# Shaping a nanobody against a SWIM zinc finger protein

The target is a SWIM zinc finger family protein from an unclassified Endozoicomonas, possibly a single domain of it. The site combines hydrophobic side chains from helices and strands with an acidic, proline-containing loop.

Target sequence: MHSLNPDLIDLFRAKTAQRGVDYFRRNKVISLELDDETGILSGQVKGSEGRVYLVDIELNPYPDDPAEDAVSGTCTCPIQFNCKHVCALMLRAEKHFGRGSN

Starting nanobody: QVQLVESGGGLVQAGDSLRLSCAASGRTSSLLRMGWFRQAPGKERERVASIDLFVGFTDYADSVKGRFTISRDNAKRTLYLQMNTLKPEDTAVYYCAARSVRNEVYWGQGTQVTVSS

Predicted starting complex, target first:
Amino acid sequence: MHSLNPDLIDLFRAKTAQRGVDYFRRNKVISLELDDETGILSGQVKGSEGRVYLVDIELNPYPDDPAEDAVSGTCTCPIQFNCKHVCALMLRAEKHFGRGSN
Amino acid sequence: QVQLVESGGGLVQAGDSLRLSCAASGRTSSLLRMGWFRQAPGKERERVASIDLFVGFTDYADSVKGRFTISRDNAKRTLYLQMNTLKPEDTAVYYCAARSVRNEVYWGQGTQVTVSS
Repeated sequence: MHSLNPDLIDLFRAKTAQRGVDYFRRNKVISLELDDETGILSGQVKGSEGRVYLVDIELNPYPDDPAEDAVSGTCTCPIQFNCKHVCALMLRAEKHFGRGSN
Repeated sequence: QVQLVESGGGLVQAGDSLRLSCAASGRTSSLLRMGWFRQAPGKERERVASIDLFVGFTDYADSVKGRFTISRDNAKRTLYLQMNTLKPEDTAVYYCAARSVRNEVYWGQGTQVTVSS
């Protein structure tokens, strides 16, 4: 079984990471798509009471400057940035595409 | 701390292939992205290719698309650049770079690639 990279969750505050892992384990990520041309990872994450949030993660927003390369995501939820939904989508993407897969 | 060591450079003729390697050592589990940059004499350093280390998205400069392939071997903690159909304009020092989840950027010492006409 592919284990998740524990350092990936260090992109988030501890509470956000805990809730993101919970959402990932409870299968709240209901869609996942990687656009191979743009490097945008997109997905839908279920929230409370039937709400669905849209998440976009740019994998290489500053391709010419590695010092500016931040992996950060946006979400339609009220938090908007680096929320638990972004964390959950990143965890789902790592499992699906697999950092340890060859 | 992470150390990057490039190898595989050399002198070749136009049309030849080369494979560059970048061995990563140290705290490599924290790396988020790795890539290759190059710098020709009198020119600014430019991106060649990159790969993110959690989903495997690859990105290439237009000048090398279709000729170069970036890949990695997680077991060996090694990044590769396969360079096919080399041209004199590919002549440069090639640098391996890596970026951690903590915004740390690491560079190798570089390896020279010279493509003669």

All structures and outcomes here are computed predictions, and none has been checked by experiment. Residues are numbered sequentially along each chain, without an antibody numbering scheme.

In the starting design, our first lead, CDR2 lies against target Leu59 and the helix carrying Met90 and Phe97. CDR1 and CDR3 reach the target helix bearing Asp7 and Leu11, and together with the framework they meet the target loop from Asn60 to Ala70.

## 1. S29L, R33Y and F54E

The variant with S29L, R33Y and F54E is predicted to bind less favorably than the current lead. In the lead's CDR1, Ser29 hydrogen-bonds to target Asp7, and Arg33 to target Asn60 and the Leu59 backbone. Phe54 in CDR2 rests against target Leu8, Leu59, Met90 and Glu94.

The variant cannot be placed reliably. A carboxylate among those greasy side chains could be costly, but no single change can be blamed.

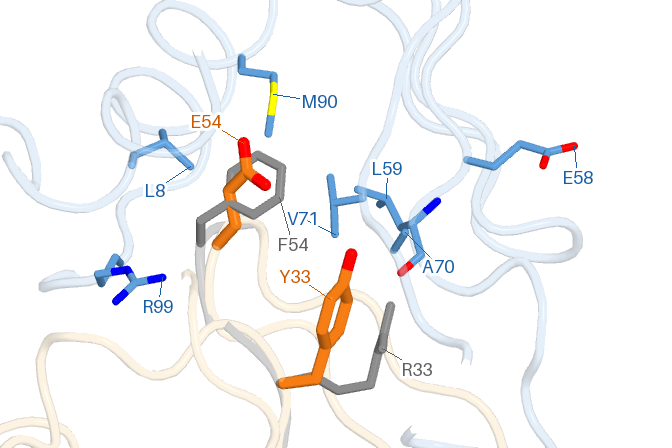
F54E and R33Y are overlaid on the earlier pose near target Leu8, Leu59, Ala70 and Met90, with old side chains gray, new ones orange and target residues blue. Here and below, any dashes link polar atoms that lie close in one sampled model; the description keeps to bonds found in a majority of the models.

## 2. L53Y

L53Y is predicted to disfavor complex formation. Leu53 in CDR2 only grazes the target's Arg99, and the tyrosine variant has no dependable pose. The ring may be hard to accommodate, but so faint a contact does not explain the loss.

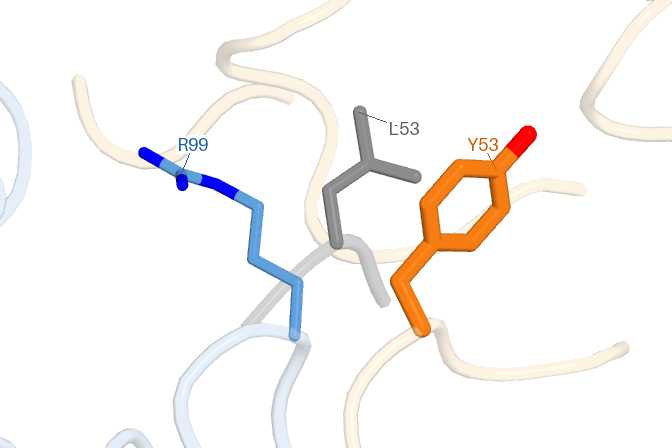
L53Y is shown beside the target's Arg99.

## 3. S29K

For S29K, the model expects binding to fall. Lysine might seem a natural partner for target Asp7, to which the binder's Ser29 hydrogen-bonds, yet no well-defined complex emerges. Perhaps the short hydroxyl suits the spacing in this lead better than a long, flexible amine.

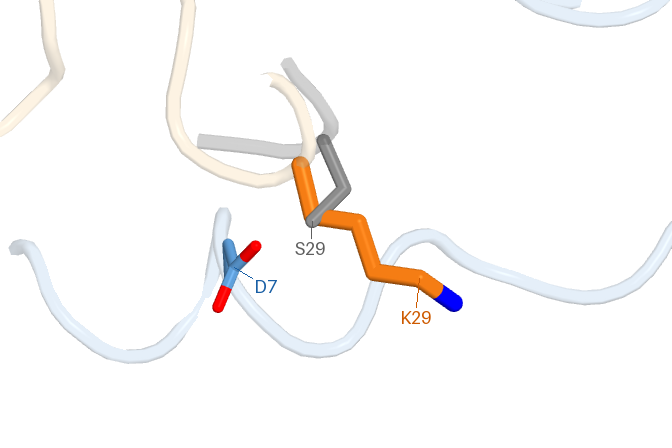
S29K is laid onto the earlier pose next to target Asp7.

## 4. V101W

With V101W, the computed verdict is improved binding. Val101 in CDR3 touches only target Leu11, whereas tryptophan spreads across Asp7, Leu8, Leu11 and Met90. The indole probably covers hydrophobic surface that valine cannot reach. Although binder Phe57 loses contact with target Leu59, this variant becomes the current lead.

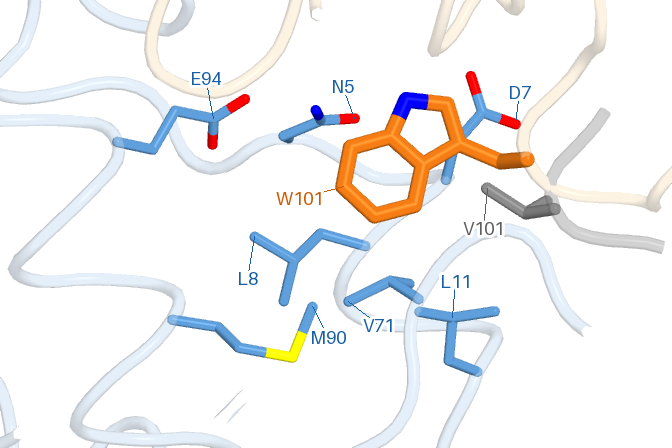
V101W is shown among target Asp7, Leu8, Leu11 and Met90.

## 5. R102H

Placed in the current lead, R102H leaves predicted binding about where it was. Arg102 in CDR3 forms a salt bridge with target Asp10, while histidine hydrogen-bonds to Asp7 instead. Binder Arg27 loses its salt bridge to that same Asp7, and binder Arg99 gains a hydrogen bond to the target's Tyr62 backbone. These exchanges appear to cancel, and Arg102 stays.

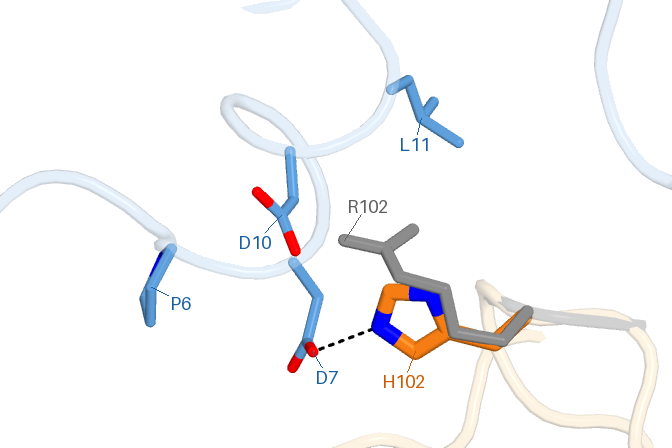
R102H is shown near target Asp7 and Asp10.

## 6. R33Q

Modelled engagement of the target wanes sharply with R33Q. In the current lead, Arg33 hydrogen-bonds to the target backbone at Asn60 and Ala70 and leans on Asn60 and Pro61. The variant gives no trustworthy pose. Glutamine, shorter and neutral, presumably cannot span the two ends of this acidic loop.

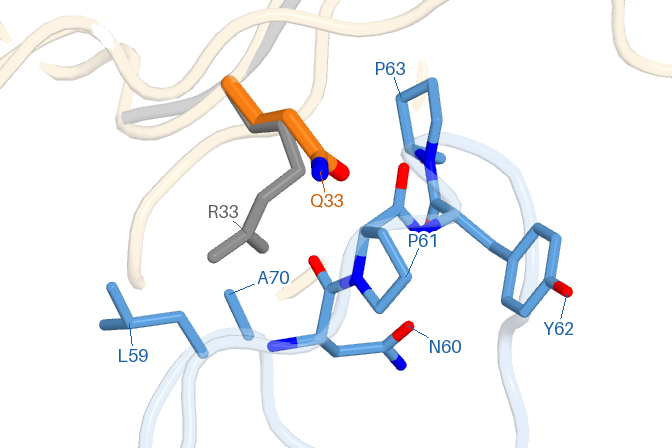
R33Q is superimposed on the earlier pose by target Asn60, Pro61 and Ala70.

## 7. F57Y

The F57Y variant is predicted to bind more favorably than the current lead. This CDR2 ring keeps its place against target Asp36, Thr38 and Gly39 and now reaches Leu59 again. Binder Val55 and Val105 pick up target Ala93 and Ala67, respectively, while binder Arg27 and Leu32 let go of Asp7 and Val71.

A hydroxyl may suit the polar rim of this patch, though no new hydrogen bond appears. The change is carried forward.

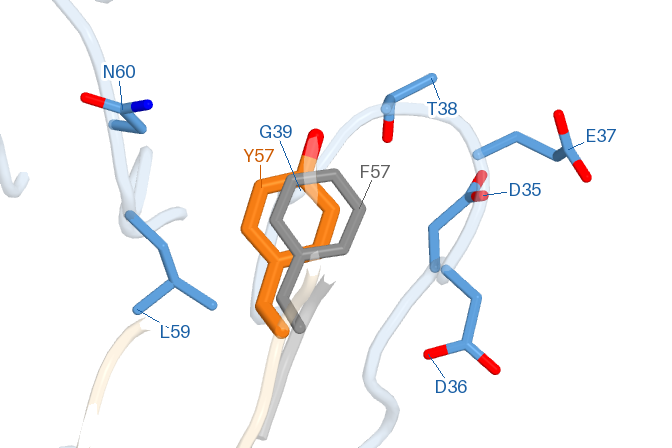
F57Y is shown against target Asp36, Thr38, Gly39 and Leu59.

## 8. G56N

G56N is expected to strongly disfavor complex formation. Binder Gly56 has no persistent target contact, and the variant's placement is uncertain, so contacts offer no explanation. Glycine may permit a CDR2 turn that positions its neighbors, Val55 and Tyr57.

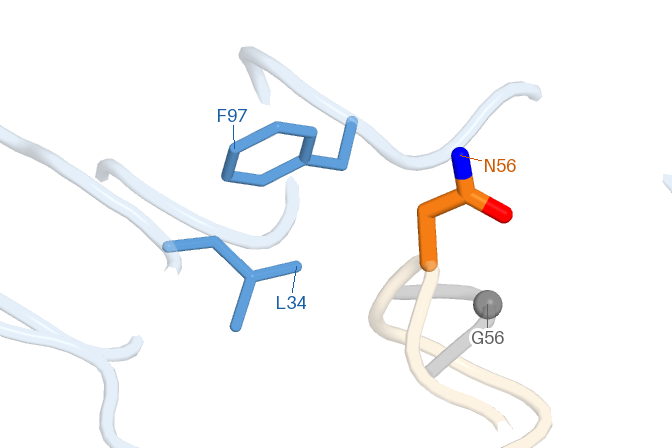
G56N is overlaid on the earlier pose near target Leu34 and Phe97.

## 9. V55F

For V55F, the model expects binding to fall steeply. Binder Val55 nestles among target Leu59, Ala93 and Phe97, and with phenylalanine no convincing arrangement is found. Both residues are hydrophobic, so the likely problem is too much bulk for the space.

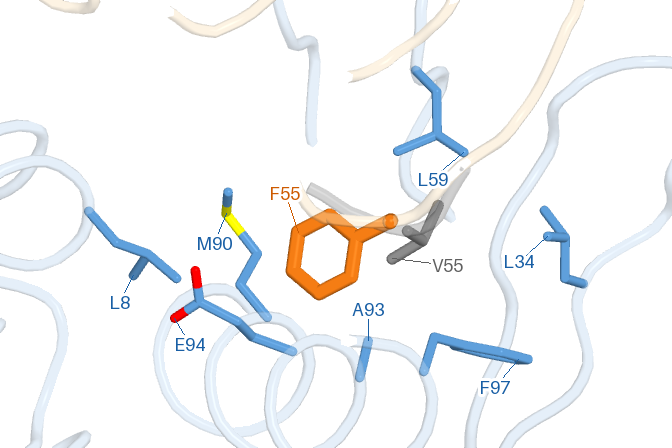
V55F is laid onto the earlier pose among target Leu59, Ala93 and Phe97.

## 10. R99Y

If R99Y is introduced, the predicted verdict is a large impairment. The binder's Arg99, in CDR3, hydrogen-bonds to the target backbone at Pro66 and Glu68 and lies against Ala70. Tyrosine merely rests on Pro66. A flexible, positively charged donor seems much better matched to the carbonyls of this acidic loop.

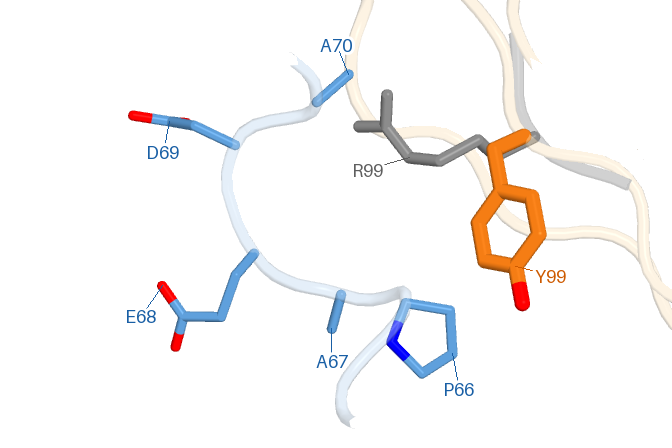
R99Y is shown along the target loop from Pro66 to Ala70.

## 11. R33S, D52F and D59R

Together, R33S, D52F and D59R shift predicted binding favorably. In CDR2, Asp52 hardly reaches target Leu59, but phenylalanine contacts Leu59, Asn60, Pro61, Ala70 and Val71. Binder Ser33 gives up the arginine's hydrogen bonds, instead touching target Pro61 and bonding to its backbone. Binder Arg59 lies against target Pro61 and Tyr62, where the aspartate only skimmed Asn60 and Pro63.

The pose shifts, taking framework Phe37 from target Pro66 to Tyr62, Pro63 and Asp64. Shrinking position 33 may make room for the new ring, which would explain why Arg33 is dispensable here despite the R33Q result. This variant cannot divide the credit, and all three changes enter the current lead.

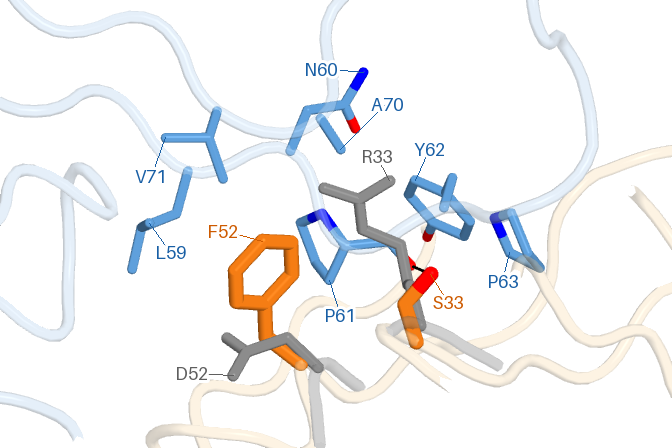
R33S and D52F are shown with target Leu59, Pro61, Ala70 and Val71.

## 12. W101S

Computed engagement persists essentially unchanged with W101S. Serine surrenders the indole's packing and only brushes target Asp7 and Leu11. Binder Arg27 and Ser29 now bond to that Asp7, and binder Leu32 meets Leu11, while some contacts with the acidic loop disappear.

CDR1 may be compensating, so the tryptophan that helped earlier is not essential in this setting. The lead keeps Trp101.

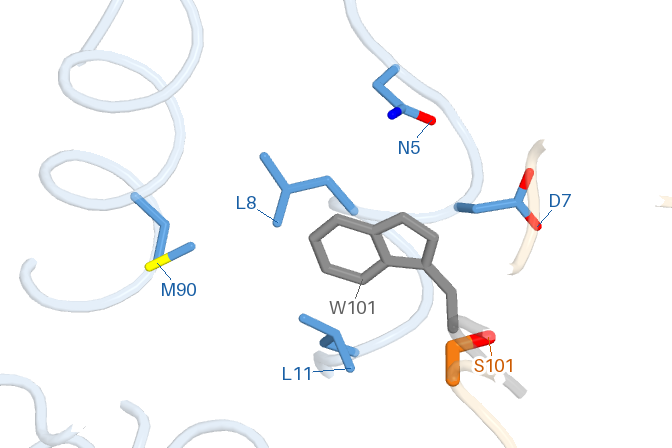
W101S is shown by target Asp7, Leu8, Leu11 and Met90.

## 13. S29L

The S29L variant is predicted to bind about as favorably as the current lead. Binder Ser29 now makes only glancing contact with target Asp7, and leucine does the same. With no steady hydrogen bond to lose, there seems little at stake, and serine stays.

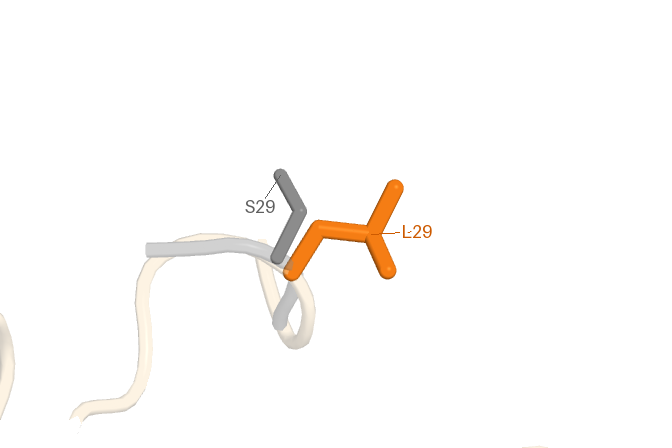
S29L is shown with no target residue close enough to draw.

## 14. F54M

F54M is predicted to favor complex formation. Methionine keeps this CDR2 position's contacts with target Met90 and Glu94 but drops Leu8. Elsewhere, binder Val55 reaches target Leu34, binder Leu32 meets Ala70, and Ser50 replaces Ser33 in bonding to the target's Pro61 backbone. Binder Phe37 and Phe52 lose some packing.

The gain is not evident from the methionine's own contacts, although its flexibility may let the neighbors settle. This becomes the current lead.

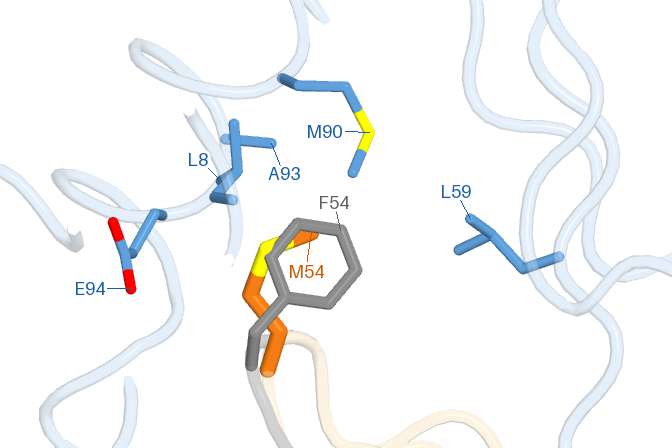
F54M is shown near target Leu8, Met90 and Glu94.

## 15. S33M

For S33M, the model expects a large drop in binding. Binder Ser33 touches only target Pro61, while methionine adds Tyr62, Pro63 and Ala70. Other contacts rearrange in both directions: binder Phe52 gains target Ala70, for instance, but binder Leu32 and Arg99 lose it, and Val55 leaves target Leu59. A long side chain beside Phe52 may crowd the interface even as it touches more of the target.

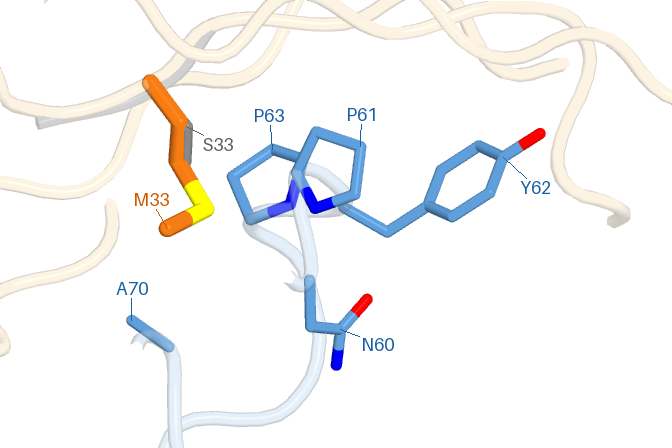
S33M is shown against target Pro61, Tyr62, Pro63 and Ala70.

## 16. M34V

With M34V, the computed verdict is no real change. Either side chain at this CDR1 position is marginal to target Pro61 and Pro63, as expected of a residue that usually faces the nanobody core. Binder Ser50 loses its hydrogen bond to the Pro61 backbone without evident cost. Met34 is retained.

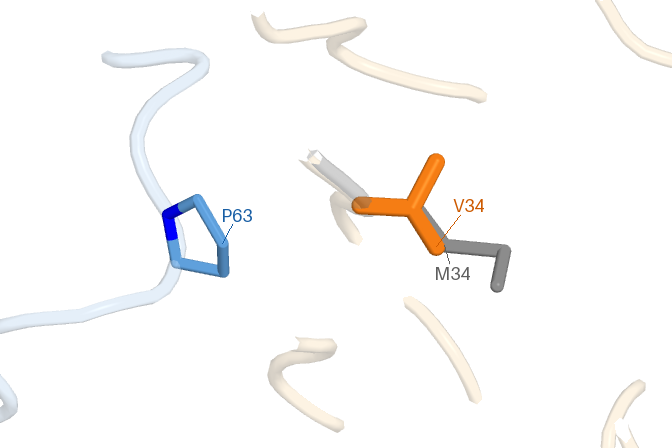
M34V is shown near target Pro63.

## 17. M54F, V55I and Y57R

Placed in the current lead, M54F, V55I and Y57R shift predicted binding very unfavorably. The restored Phe54 touches target Glu94 but not Met90, while Ile55 keeps valine's partners, target Leu34, Leu59 and Phe97. Arg57 gains a hydrogen bond to the target's Asp36 backbone but loses the tyrosine's packing against Thr38 and Pro61.

Binder Arg102 also loses its salt bridge to target Asp7. A poorer overall fit of CDR2 is plausible, but the changes cannot be judged separately.

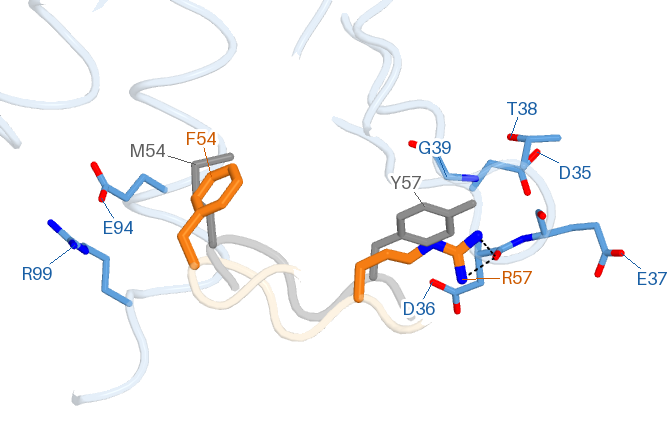
Y57R and M54F are shown with target Asp36, Thr38, Gly39 and Glu94.

## 18. F52A

Modelled engagement weakens greatly with F52A. Binder Phe52 bridges target Leu59, Pro61 and Val71, whereas alanine reaches only Pro61. Binder Met54 slides from target Met90 to Leu59, and binder Ser50 loses its hydrogen bond. This single change suggests that the ring is a central hydrophobic anchor in the current lead.

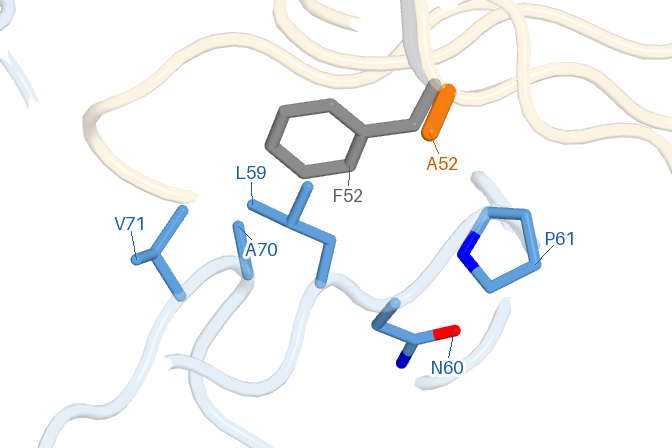
F52A is shown among target Leu59, Pro61 and Val71.

## 19. V105I

The V105I variant is expected to bind about as well as the current lead. Val105 in CDR3 sits against target Pro66, and isoleucine extends to Asp64 and Asp65. Binder Tyr57 also gains a hydrogen bond to the target's Thr38 backbone. Extra hydrocarbon against charged residues probably buys little, and valine stays.

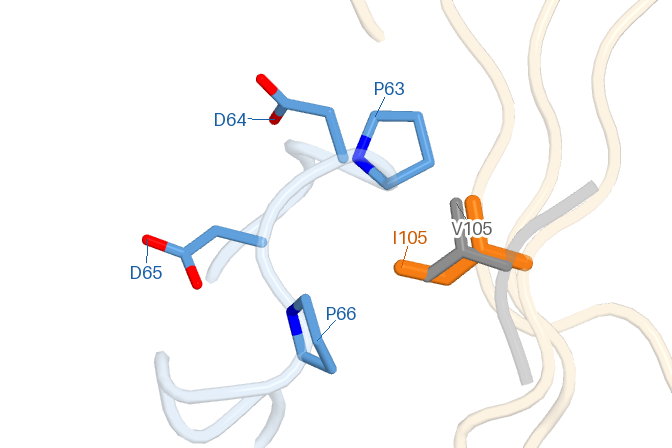
V105I is shown beside target Asp64, Asp65 and Pro66.

## The resulting design

The best design is variant 14, which carries R33S, D52F, F54M, F57Y, D59R and V101W. It is predicted to bind far better than the starting nanobody, with a confidently modelled interface.

Final sequence: QVQLVESGGGLVQAGDSLRLSCAASGRTSSLLSMGWFRQAPGKERERVASIFLMVGYTRYADSVKGRFTISRDNAKRTLYLQMNTLKPEDTAVYYCAARSWRNEVYWGQGTQVTVSS

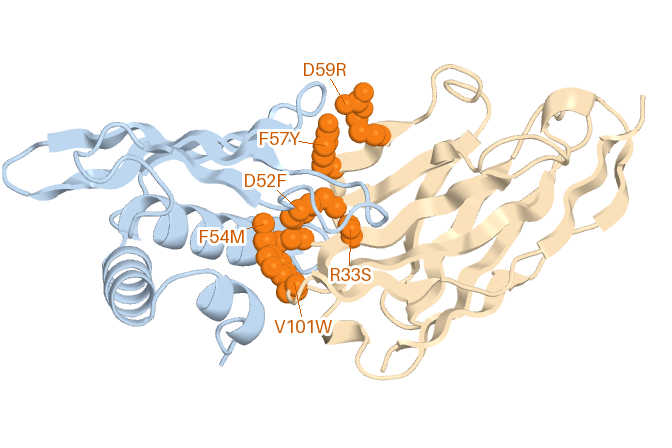
The whole final complex shows the target in pale blue and the binder in pale orange, with side chains that differ from the start as orange spheres.

## What this target wants

The predictions favor a closely fitted, largely hydrophobic CDR2. That means an aromatic ring at binder position 52 over target Leu59, Pro61 and Val71, a flexible methionine at 54 against target Met90 and Glu94, and a compact valine at 55 beside target Phe97. Glycine is preferred at 56, and tyrosine at 57 against the target's Asp36 to Gly39 loop.

Along the acidic loop, they favor arginine at binder position 99 to bond to the backbone, and a small serine at 33 when Phe52 and Arg59 accompany it. Tryptophan at 101 covers the target's Leu8 and Leu11, although serine does about as well after the pose shifts. Binder positions 34, 102 and 105 tolerate the changes tried.

The models argue against extra bulk at binder positions 53, 55 and 56, lysine at 29 where serine bonds to target Asp7, and a long side chain at 33 beside Phe52. They also disfavor losing Phe52 or Arg99, or giving up Arg33 without support from neighboring changes.